# Designing a nanobody against a CoA-binding protein

Target, a CoA-binding protein: MSPDQVKQILLDTKTIAVVGMSSRADRPSNDVPKYLKEHGYQIVPINPNAQEILGEKAYPNLLAIPPELKIDTVQIFLRSEEVLPVVQDAIKIGAKAIWMQEGVRNEQAAVRAEEAGLLVVQDRCMRAAHRFFFAEPKK

Starting nanobody, numbered sequentially: EVQLVESGGGLVQAGGSLRLFCAASGFTISDDLMAWLRQAPGKRREWVALIESDGEIYYADSVKDRFTISRDNAKNTVSLQMNSLKPEDTAIYFCARIRSSGDVLWGQGTQVTVSS

The two are predicted to dock like this:
């Protein structure tokens, strides 16, 4: 996937469902979505054991999200072997992109998503990509 | 200590060439995504060229066929050969390391000025 295609996903995304989001502030699965919320993205936490994370209502799974809440990108902080069922649910709710965070890679899930017309990013931090394209160098 | 240091910038006439270098210390560049970006006065920073850890290379459309990124793992450097330079290439050029963990390391930048 070219840098311009990755950039376009970041430009086109408004609402991110964060699967495997942690309520613990010291985890990447909290810290990365916090950065994205601070930079204008709407965050929808997916965590079966929390009612709220970062001031946003949490849902136990993707299918529990109200259908009027349109999800553009499904961000995944799960083990690679757990990805396929999440991608199947992302297709059902009409997501446009799958973003597997660093260390998360599943080729079967990627093929399934691509066949359904979704864009797929694997093994990449969304915060790092956003910083690369949009943040100013620190002085 | 972990750092990137750019060099090779300067003043050059339109149609000329320059070669920029980025020296890394404290880490091995072969394991990382390395990139060149530039920022012209009054404009936002834009990416120019990048080389992934697996060696895959990308260029922005504005520099394609004129610029060449390369990595020298033995010297732990990344370079940018800039040919057929235009005044609109005038900018501060930055080297960057991007890690999948979310870290972005920047160099201090080197000025390139292309006169007509």
């Amino acid at each position: 996937m070219s840098p311009d295609q990755v950039k376009q996903i970041l430009l086109d995304t408004k609402t991110i469902a964060v699967v495997g989001m942690s309520s613990r502030a010291d985890r990447p699965s909290n810290d990365v979505p916090k950065y994205l919320k601070e930079h204008g993205y709407q965050i929808v936490p997916i965590n079966p054991n929390a009612q709220e994370i970062l001031g946003e209502k949490a849902y136990p799974n993707l299918l529990a999200i109200p259908p009027e809440l349109k999800i553009d990108t499904v961000q995944i902080f799960l083990r690679s072997e757990e990805v396929l069922p999440v991608v199947q649910d992302a297709i059902k709710i009409g997501a446009k992109a799958i973003w597997m965070q660093e260390g998360v890679r599943n080729e079967q899930a990627a093929v399934r998503a691509e066949e359904a017309g979704l864009l797929v990013v694997q093994d990449r931090c969304m915060r790092a990509a956003h910083r690369f394209f949009f943040a100013e160098p620190k002085k | 200590e972990v750092q990137l240091v750019e060099s090779g910038g300067g003043l050059v006439q339109a149609g000329g060439s320059l070669r920029l270098f980025c020296a890394a210390s404290g880490f091995t560049i072969s394991d990382d995504l390395m990139a060149w970006l530039r920022q012209a006065p009054g404009k936002r920073r834009e990416w120019v060229a990048l080389i992934e850890s697996d060696g895959e290379i990308y260029y922005a459309d504005s520099v394609k066929d004129r610029f060449t990124i390369s990595r020298d793992n033995a010297k732990n450097t990344v370079s940018l050969q800039m040919n057929s330079l235009k005044p609109e290439d005038t900018a501060i050029y930055f080297c960057a390391r991007i890690r999948s963990s979310g870290d972005v390391l920047w160099g201090q930048g080197t000025q390139v000025t292309v006169s007509s």

All structures and shifts in binding described here are computed, not measured.

## 1. L50F/S101N

Problem: Binder Leu50 in CDR2 rests on target Pro3 and Phe132, while Ser101 in CDR3 grazes target Glu102, Cys125 and Arg127. Does L50F/S101N undermine the starting design?

Solution: Yes, predicted binding weakens, and the start remains the incumbent, or best design so far. No reliable pose emerges to show which change is responsible.

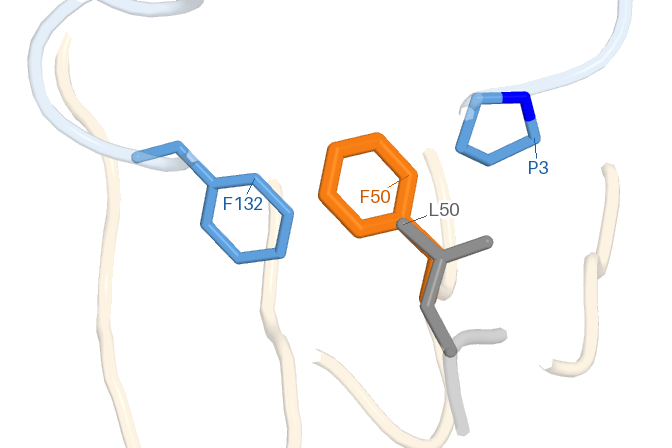
L50F beside target Pro3 and Phe132, with the old side chain gray, the new one orange and target residues blue. These views use one predicted model apiece and draw its polar contacts as dashes; the text counts only contacts that most of the models share.

## 2. L50P/I98L

Problem: Like Leu50, binder Ile98 in CDR3 leans on target Phe132. Is L50P/I98L expected to bind more strongly than the incumbent?

Solution: No, it is predicted to be far weaker, with no dependable pose. Proline lacks a backbone amide hydrogen and may disrupt the strand around position 50.

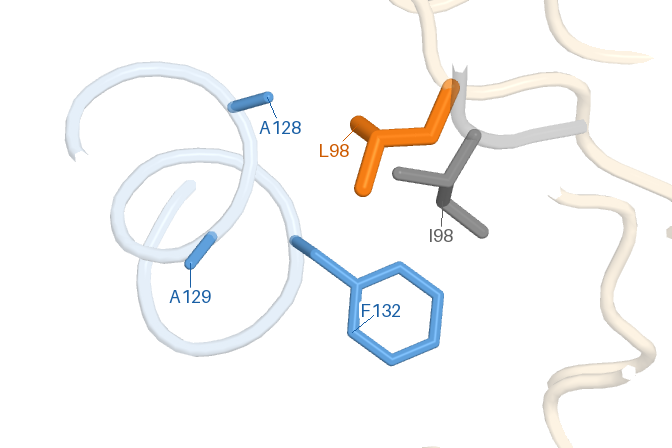
I98L beside target Ala128, Ala129 and Phe132.

## 3. L50G/G102T

Problem: Binder Leu50 covers target Pro3 and Phe132, and the backbone of CDR3's Gly102 hydrogen-bonds to target Arg131. What does L50G/G102T do to binding?

Solution: Predicted binding falls sharply, and the pose is uncertain. Glycine may leave a hollow at 50, or threonine may strain the loop at 102.

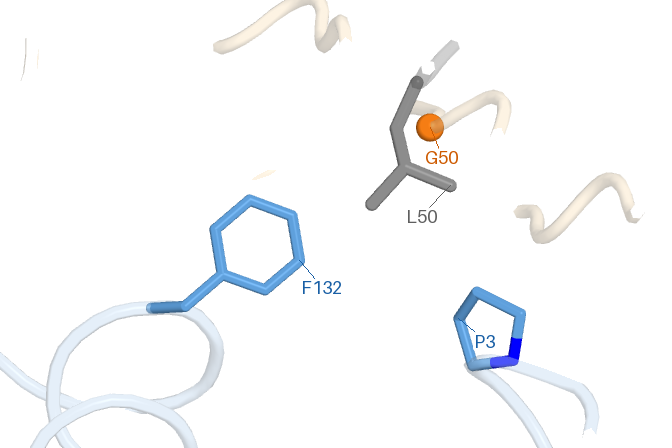
L50G beside target Pro3 and Phe132.

## 4. A35S/L50Q

Problem: Binder Ala35 in CDR1 meets target Phe132, as does Leu50, which also touches target Pro3. Does A35S/L50Q undermine the incumbent?

Solution: No, it keeps pace in the prediction, though it is not adopted. Ser35 retains target Phe132, while Gln50 keeps only Pro3. Binder Gly102 loses its bond to target Arg131, but new contacts may compensate, including a backbone hydrogen bond between binder Ser100 and target Cys125.

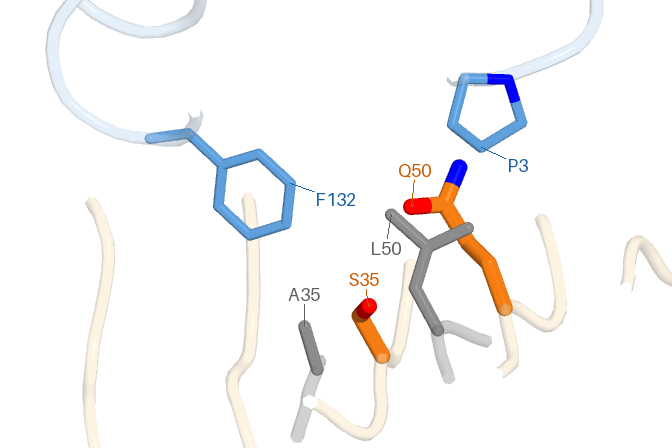
A35S/L50Q beside target Pro3 and Phe132.

## 5. I98L

Problem: Binder Ile98 lies against target Phe132. Is I98L alone expected to bind more strongly?

Solution: Yes, it is predicted stronger and becomes the incumbent. Leu98 keeps target Phe132 and adds Ala128, probably because branching farther from the backbone suits this nonpolar patch. This points to L50P as the liability in variant 2.

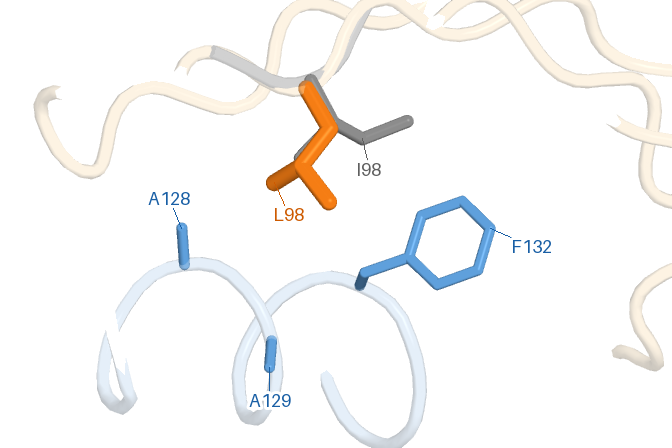
I98L beside target Ala128, Ala129 and Phe132.

## 6. Y58L/G102I

Problem: Binder Tyr58 in CDR2 spans target Met1, Ser2 and Pro3, and binder Gly102 hydrogen-bonds to target Arg131. What does Y58L/G102I do to binding?

Solution: It greatly weakens modelled binding and leaves no trustworthy pose. Losing the flat ring, crowding the glycine site, or both could be responsible.

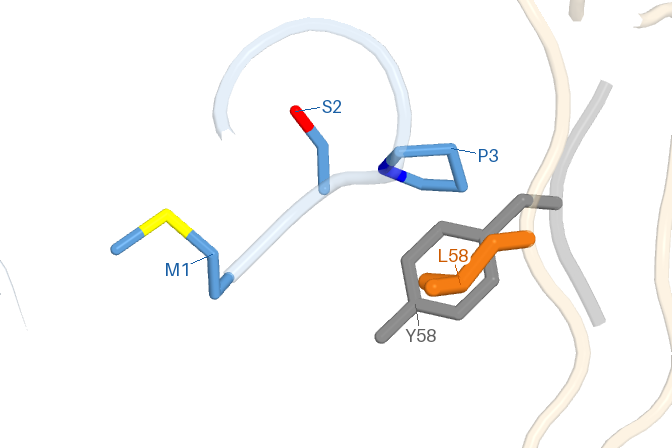
Y58L beside target Met1, Ser2 and Pro3.

## 7. L50P/S101I

Problem: Binder Leu50 now rests on target Pro3, while binder Ser101 skims target Glu102, Cys125 and Arg127. Does L50P/S101I undermine the incumbent?

Solution: Yes, predicted binding suffers severely, with no settled pose. The result echoes variant 2, making proline the likelier cause, although Ile101 may contribute.

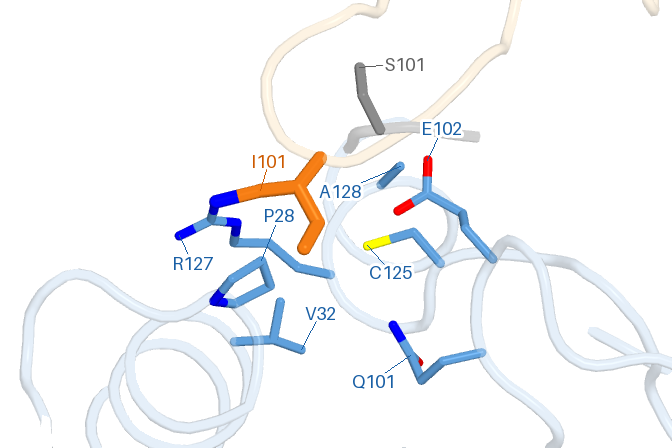
S101I with nearby target residues, including Glu102, Cys125 and Arg127.

## 8. L50R/L98K

Problem: Binder Leu50 touches target Pro3, and binder Leu98 touches target Ala128 and Phe132. Is L50R/L98K predicted to be a stronger binder?

Solution: No, it is computed to be much weaker and cannot be placed reliably. Burying positive charges against these nonpolar surfaces is probably costly.

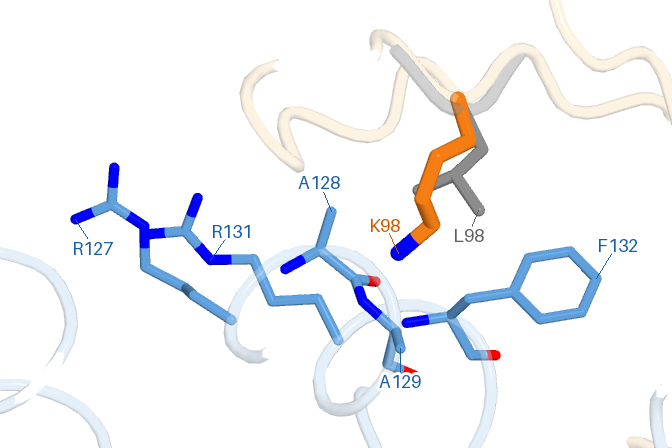
L98K laid onto the earlier design's pose, near target Ala128, Arg131 and Phe132.

## 9. Y58F/R99D

Problem: Binder Tyr58 covers target Met1, Ser2 and Pro3, while Arg99 in CDR3 brushes target Ala128. What does Y58F/R99D do to binding?

Solution: It strengthens predicted binding, and both changes are kept. Phe58 covers the same residues, suggesting the hydroxyl is dispensable. Asp99 makes no lasting contact, but its charge may suit the arginine-rich target surface. Framework Gln39 gains a hydrogen bond to target Glu136, while binder Gly102 loses its bond to target Arg131.

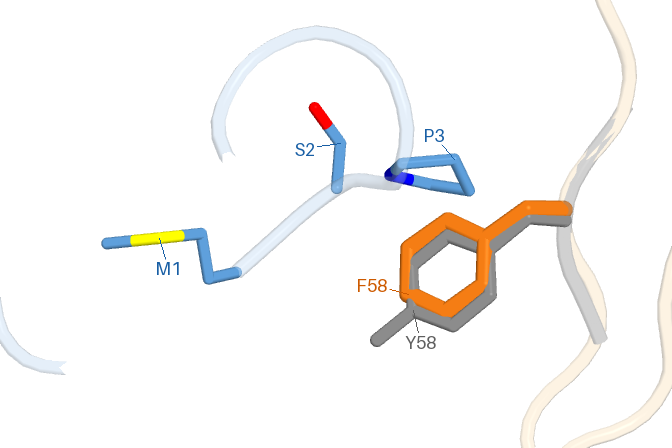
Y58F beside target Met1, Ser2 and Pro3.

## 10. E52I/S101Y

Problem: Binder Glu52 in CDR2 forms a salt bridge with target Arg124, and binder Ser101 grazes target Glu102. Does E52I/S101Y undermine the incumbent?

Solution: Yes, computed binding declines. Ile52 finds no steady partner, and Tyr101 only brushes target Glu102 and Arg127. Losing the salt bridge may contribute, as may losing binder Gln39's bond to target Glu136.

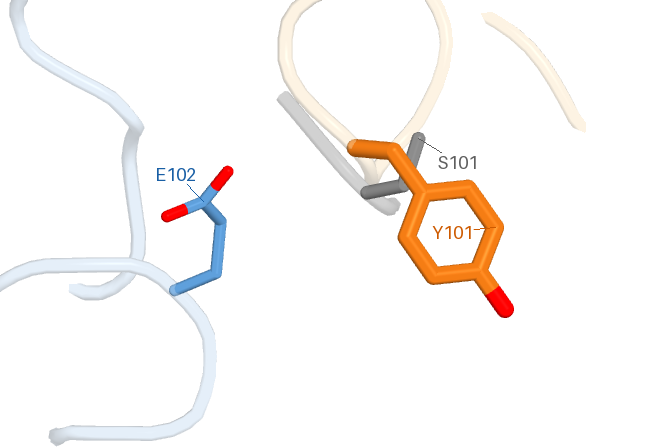
S101Y beside target Glu102.

## 11. A96G/L98G

Problem: In CDR3, Ala96 just reaches target Phe132, while Leu98 presses on target Ala128 and Phe132. Is A96G/L98G expected to bind more strongly?

Solution: No, the prediction is far weaker, without a credible pose. The glycines probably remove nonpolar packing and loosen the loop.

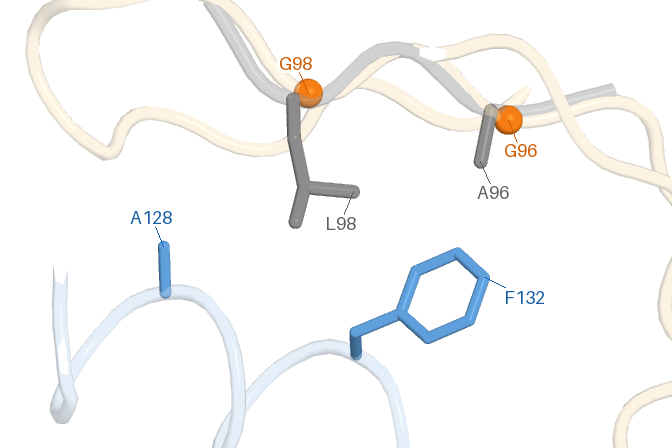
A96G/L98G beside target Ala128 and Phe132.

## 12. S100G/S101A

Problem: Binder Ser100 and Ser101 in CDR3 only skim target Glu102. What does S100G/S101A do to binding?

Solution: Predicted binding strengthens, making this the incumbent. Gly100 still skims target Glu102, while Ala101's backbone hydrogen-bonds to target Arg127. A more pliable loop may settle better, offsetting hydrogen bonds lost by framework Gln39 and Arg45.

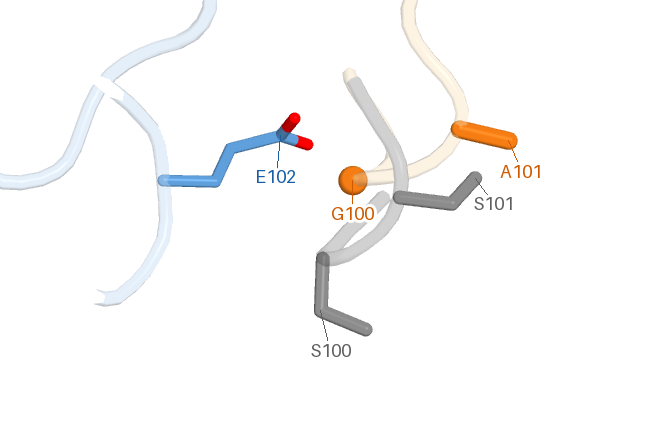
S100G/S101A beside target Glu102.

## 13. G102A/V104I

Problem: In CDR3, Gly102's backbone now bonds to target Arg127 and Arg131, and Val104 sits against target Arg131 and Phe132. Does G102A/V104I undermine this arrangement?

Solution: Yes, modelled binding drops. Ile104 adds target Ala128, but Ala102 loses the backbone bonds and merely grazes target Glu102. Even a methyl group may disturb this turn.

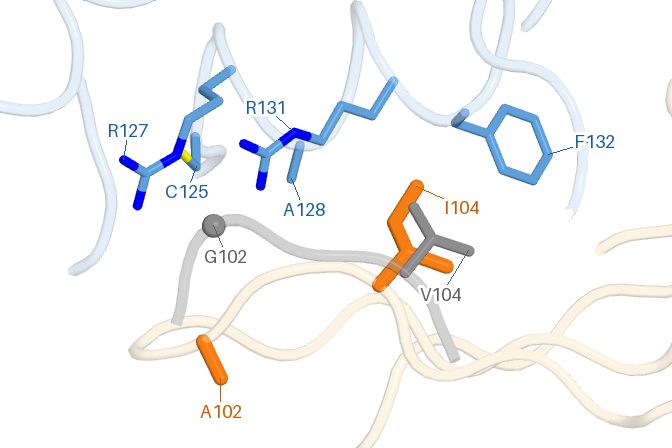
G102A/V104I near target Arg127, Ala128, Arg131 and Phe132.

## 14. F58S/G100H

Problem: Binder Phe58 lies across target Met1, Ser2 and Pro3, and binder Gly100 brushes target Glu102. Is F58S/G100H predicted to bind more strongly?

Solution: No, it is computed to be far weaker. Ser58 retains only target Pro3, and His100 still just brushes target Glu102. Losing the ring's broad surface is the likelier cause.

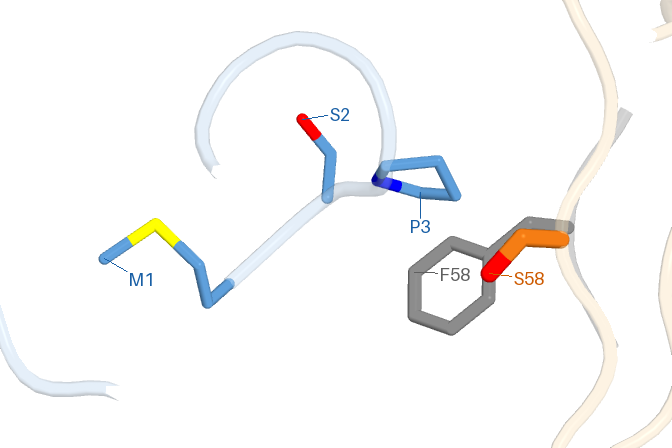
F58S beside target Met1, Ser2 and Pro3.

## 15. L98P/A101S

Problem: Binder Leu98 contacts target Ala128 and Phe132, and binder Ala101's backbone bonds to target Arg127. What does L98P/A101S do to binding?

Solution: It strengthens predicted binding and is carried forward. Pro98 keeps target Phe132, while Ser101 only grazes target Glu102 and Arg127. Binder Asp99 now nestles against target Cys125 and Ala128, hydrogen-bonding to the cysteine's backbone. Proline may shape the loop favorably enough to outweigh the loss of binder Glu52's salt bridge.

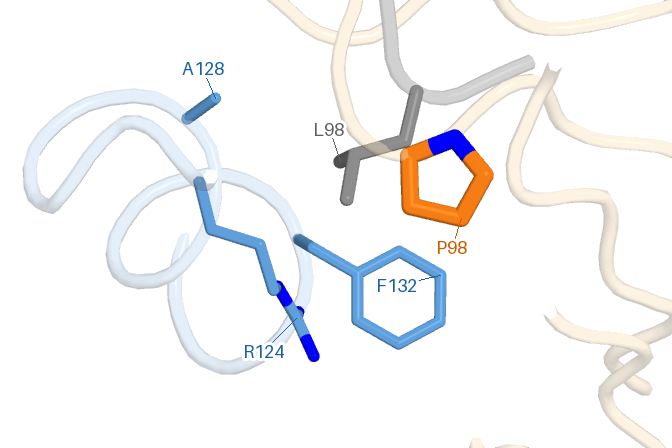
L98P beside target Arg124, Ala128 and Phe132.

## 16. F58Y/G102R

Problem: Binder Phe58 spans target Met1, Ser2 and Pro3, while binder Gly102's backbone bonds to target Glu102 and Arg127. Does F58Y/G102R undermine the incumbent?

Solution: Yes, predicted binding falls steeply. Tyr58 preserves the ring's contacts. Arg102 reaches target Pro28 and keeps the bond to target Arg127, but brings its own positive charge close to that arginine. Repulsion and crowding are plausible causes.

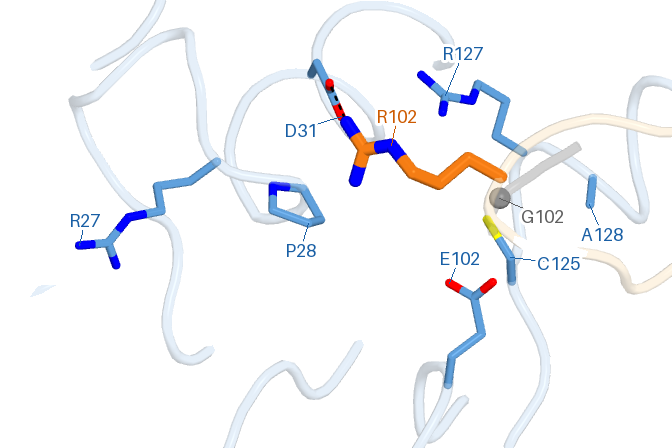
G102R with nearby target residues, including Pro28, Glu102 and Arg127.

## 17. D99L/G100K

Problem: Binder Asp99 touches target Cys125, Ala128 and the like-charged Glu102, and bonds to the cysteine's backbone. Binder Gly100 grazes that same glutamate. Is D99L/G100K expected to bind more strongly?

Solution: No, the prediction is much weaker. Lys100 lies against target Glu102, but Leu99 hardly reaches the target, and binder Asp103 no longer packs against target Arg131. Aspartate's anchoring role seems to outweigh any repulsion.

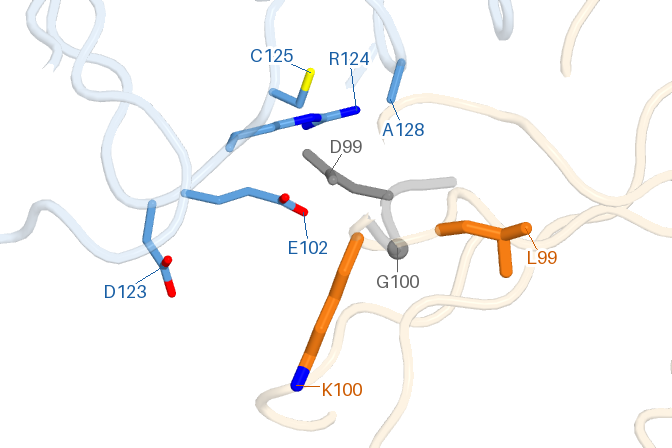
D99L/G100K near target Glu102, Cys125 and Ala128.

## 18. D103S

Problem: Binder Asp103 in CDR3 rests against target Arg131 and forms a salt bridge with it. What does D103S do to binding?

Solution: It weakens predicted binding, so Asp103 stays. Ser103 only brushes target Ala128 and Arg131. Because this change comes alone, the lost charge pairing is a likely explanation.

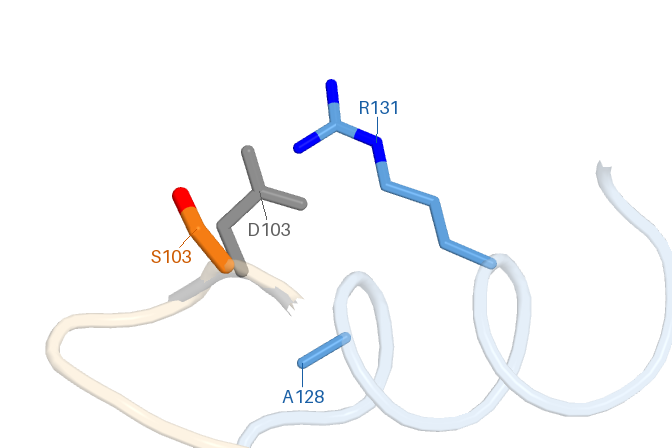
D103S beside target Ala128 and Arg131.

## What does this target want from a binder?

The best design is variant 15, which carries Y58F/I98P/R99D/S100G. It has a confidently modelled interface and is predicted to bind far better than the start.

Final sequence: EVQLVESGGGLVQAGGSLRLFCAASGFTISDDLMAWLRQAPGKRREWVALIESDGEIFYADSVKDRFTISRDNAKNTVSLQMNSLKPEDTAIYFCARPDGSGDVLWGQGTQVTVSS

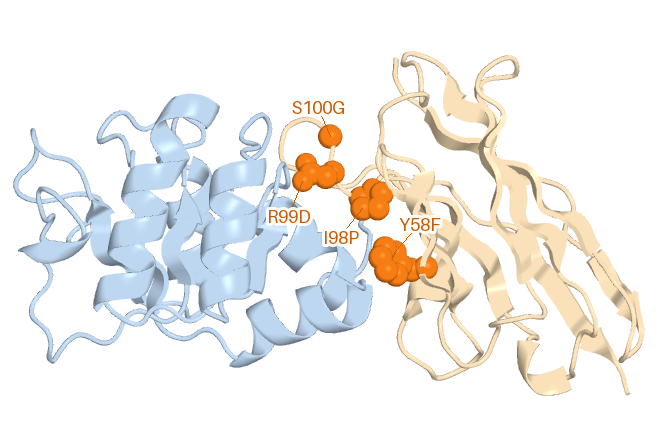
The whole final complex, with the target pale blue, the binder pale orange and side chains that differ from the start as orange spheres.

The predictions favor nonpolar cover for target Phe132, supplied by binder Ala35, Leu37, Trp47, Pro98, Val104 and Trp106. At binder position 98, leucine improves on isoleucine, and proline does better still when paired with A101S. Around target Pro3, they favor binder Trp47, Leu50 and an aromatic ring at 58, although glutamine at 50 is tolerated alongside A35S.

In CDR3, they favor Asp99 for the backbone of target Cys125, Asp103 for target Arg131, small residues at 100 and 101, and glycine at 102.

They argue against proline at binder position 50 and serine at 103. On the less direct evidence of paired changes, they also discourage glycine or positive charge at 50 and 98, removing the ring at 58, and adding a side chain at 102.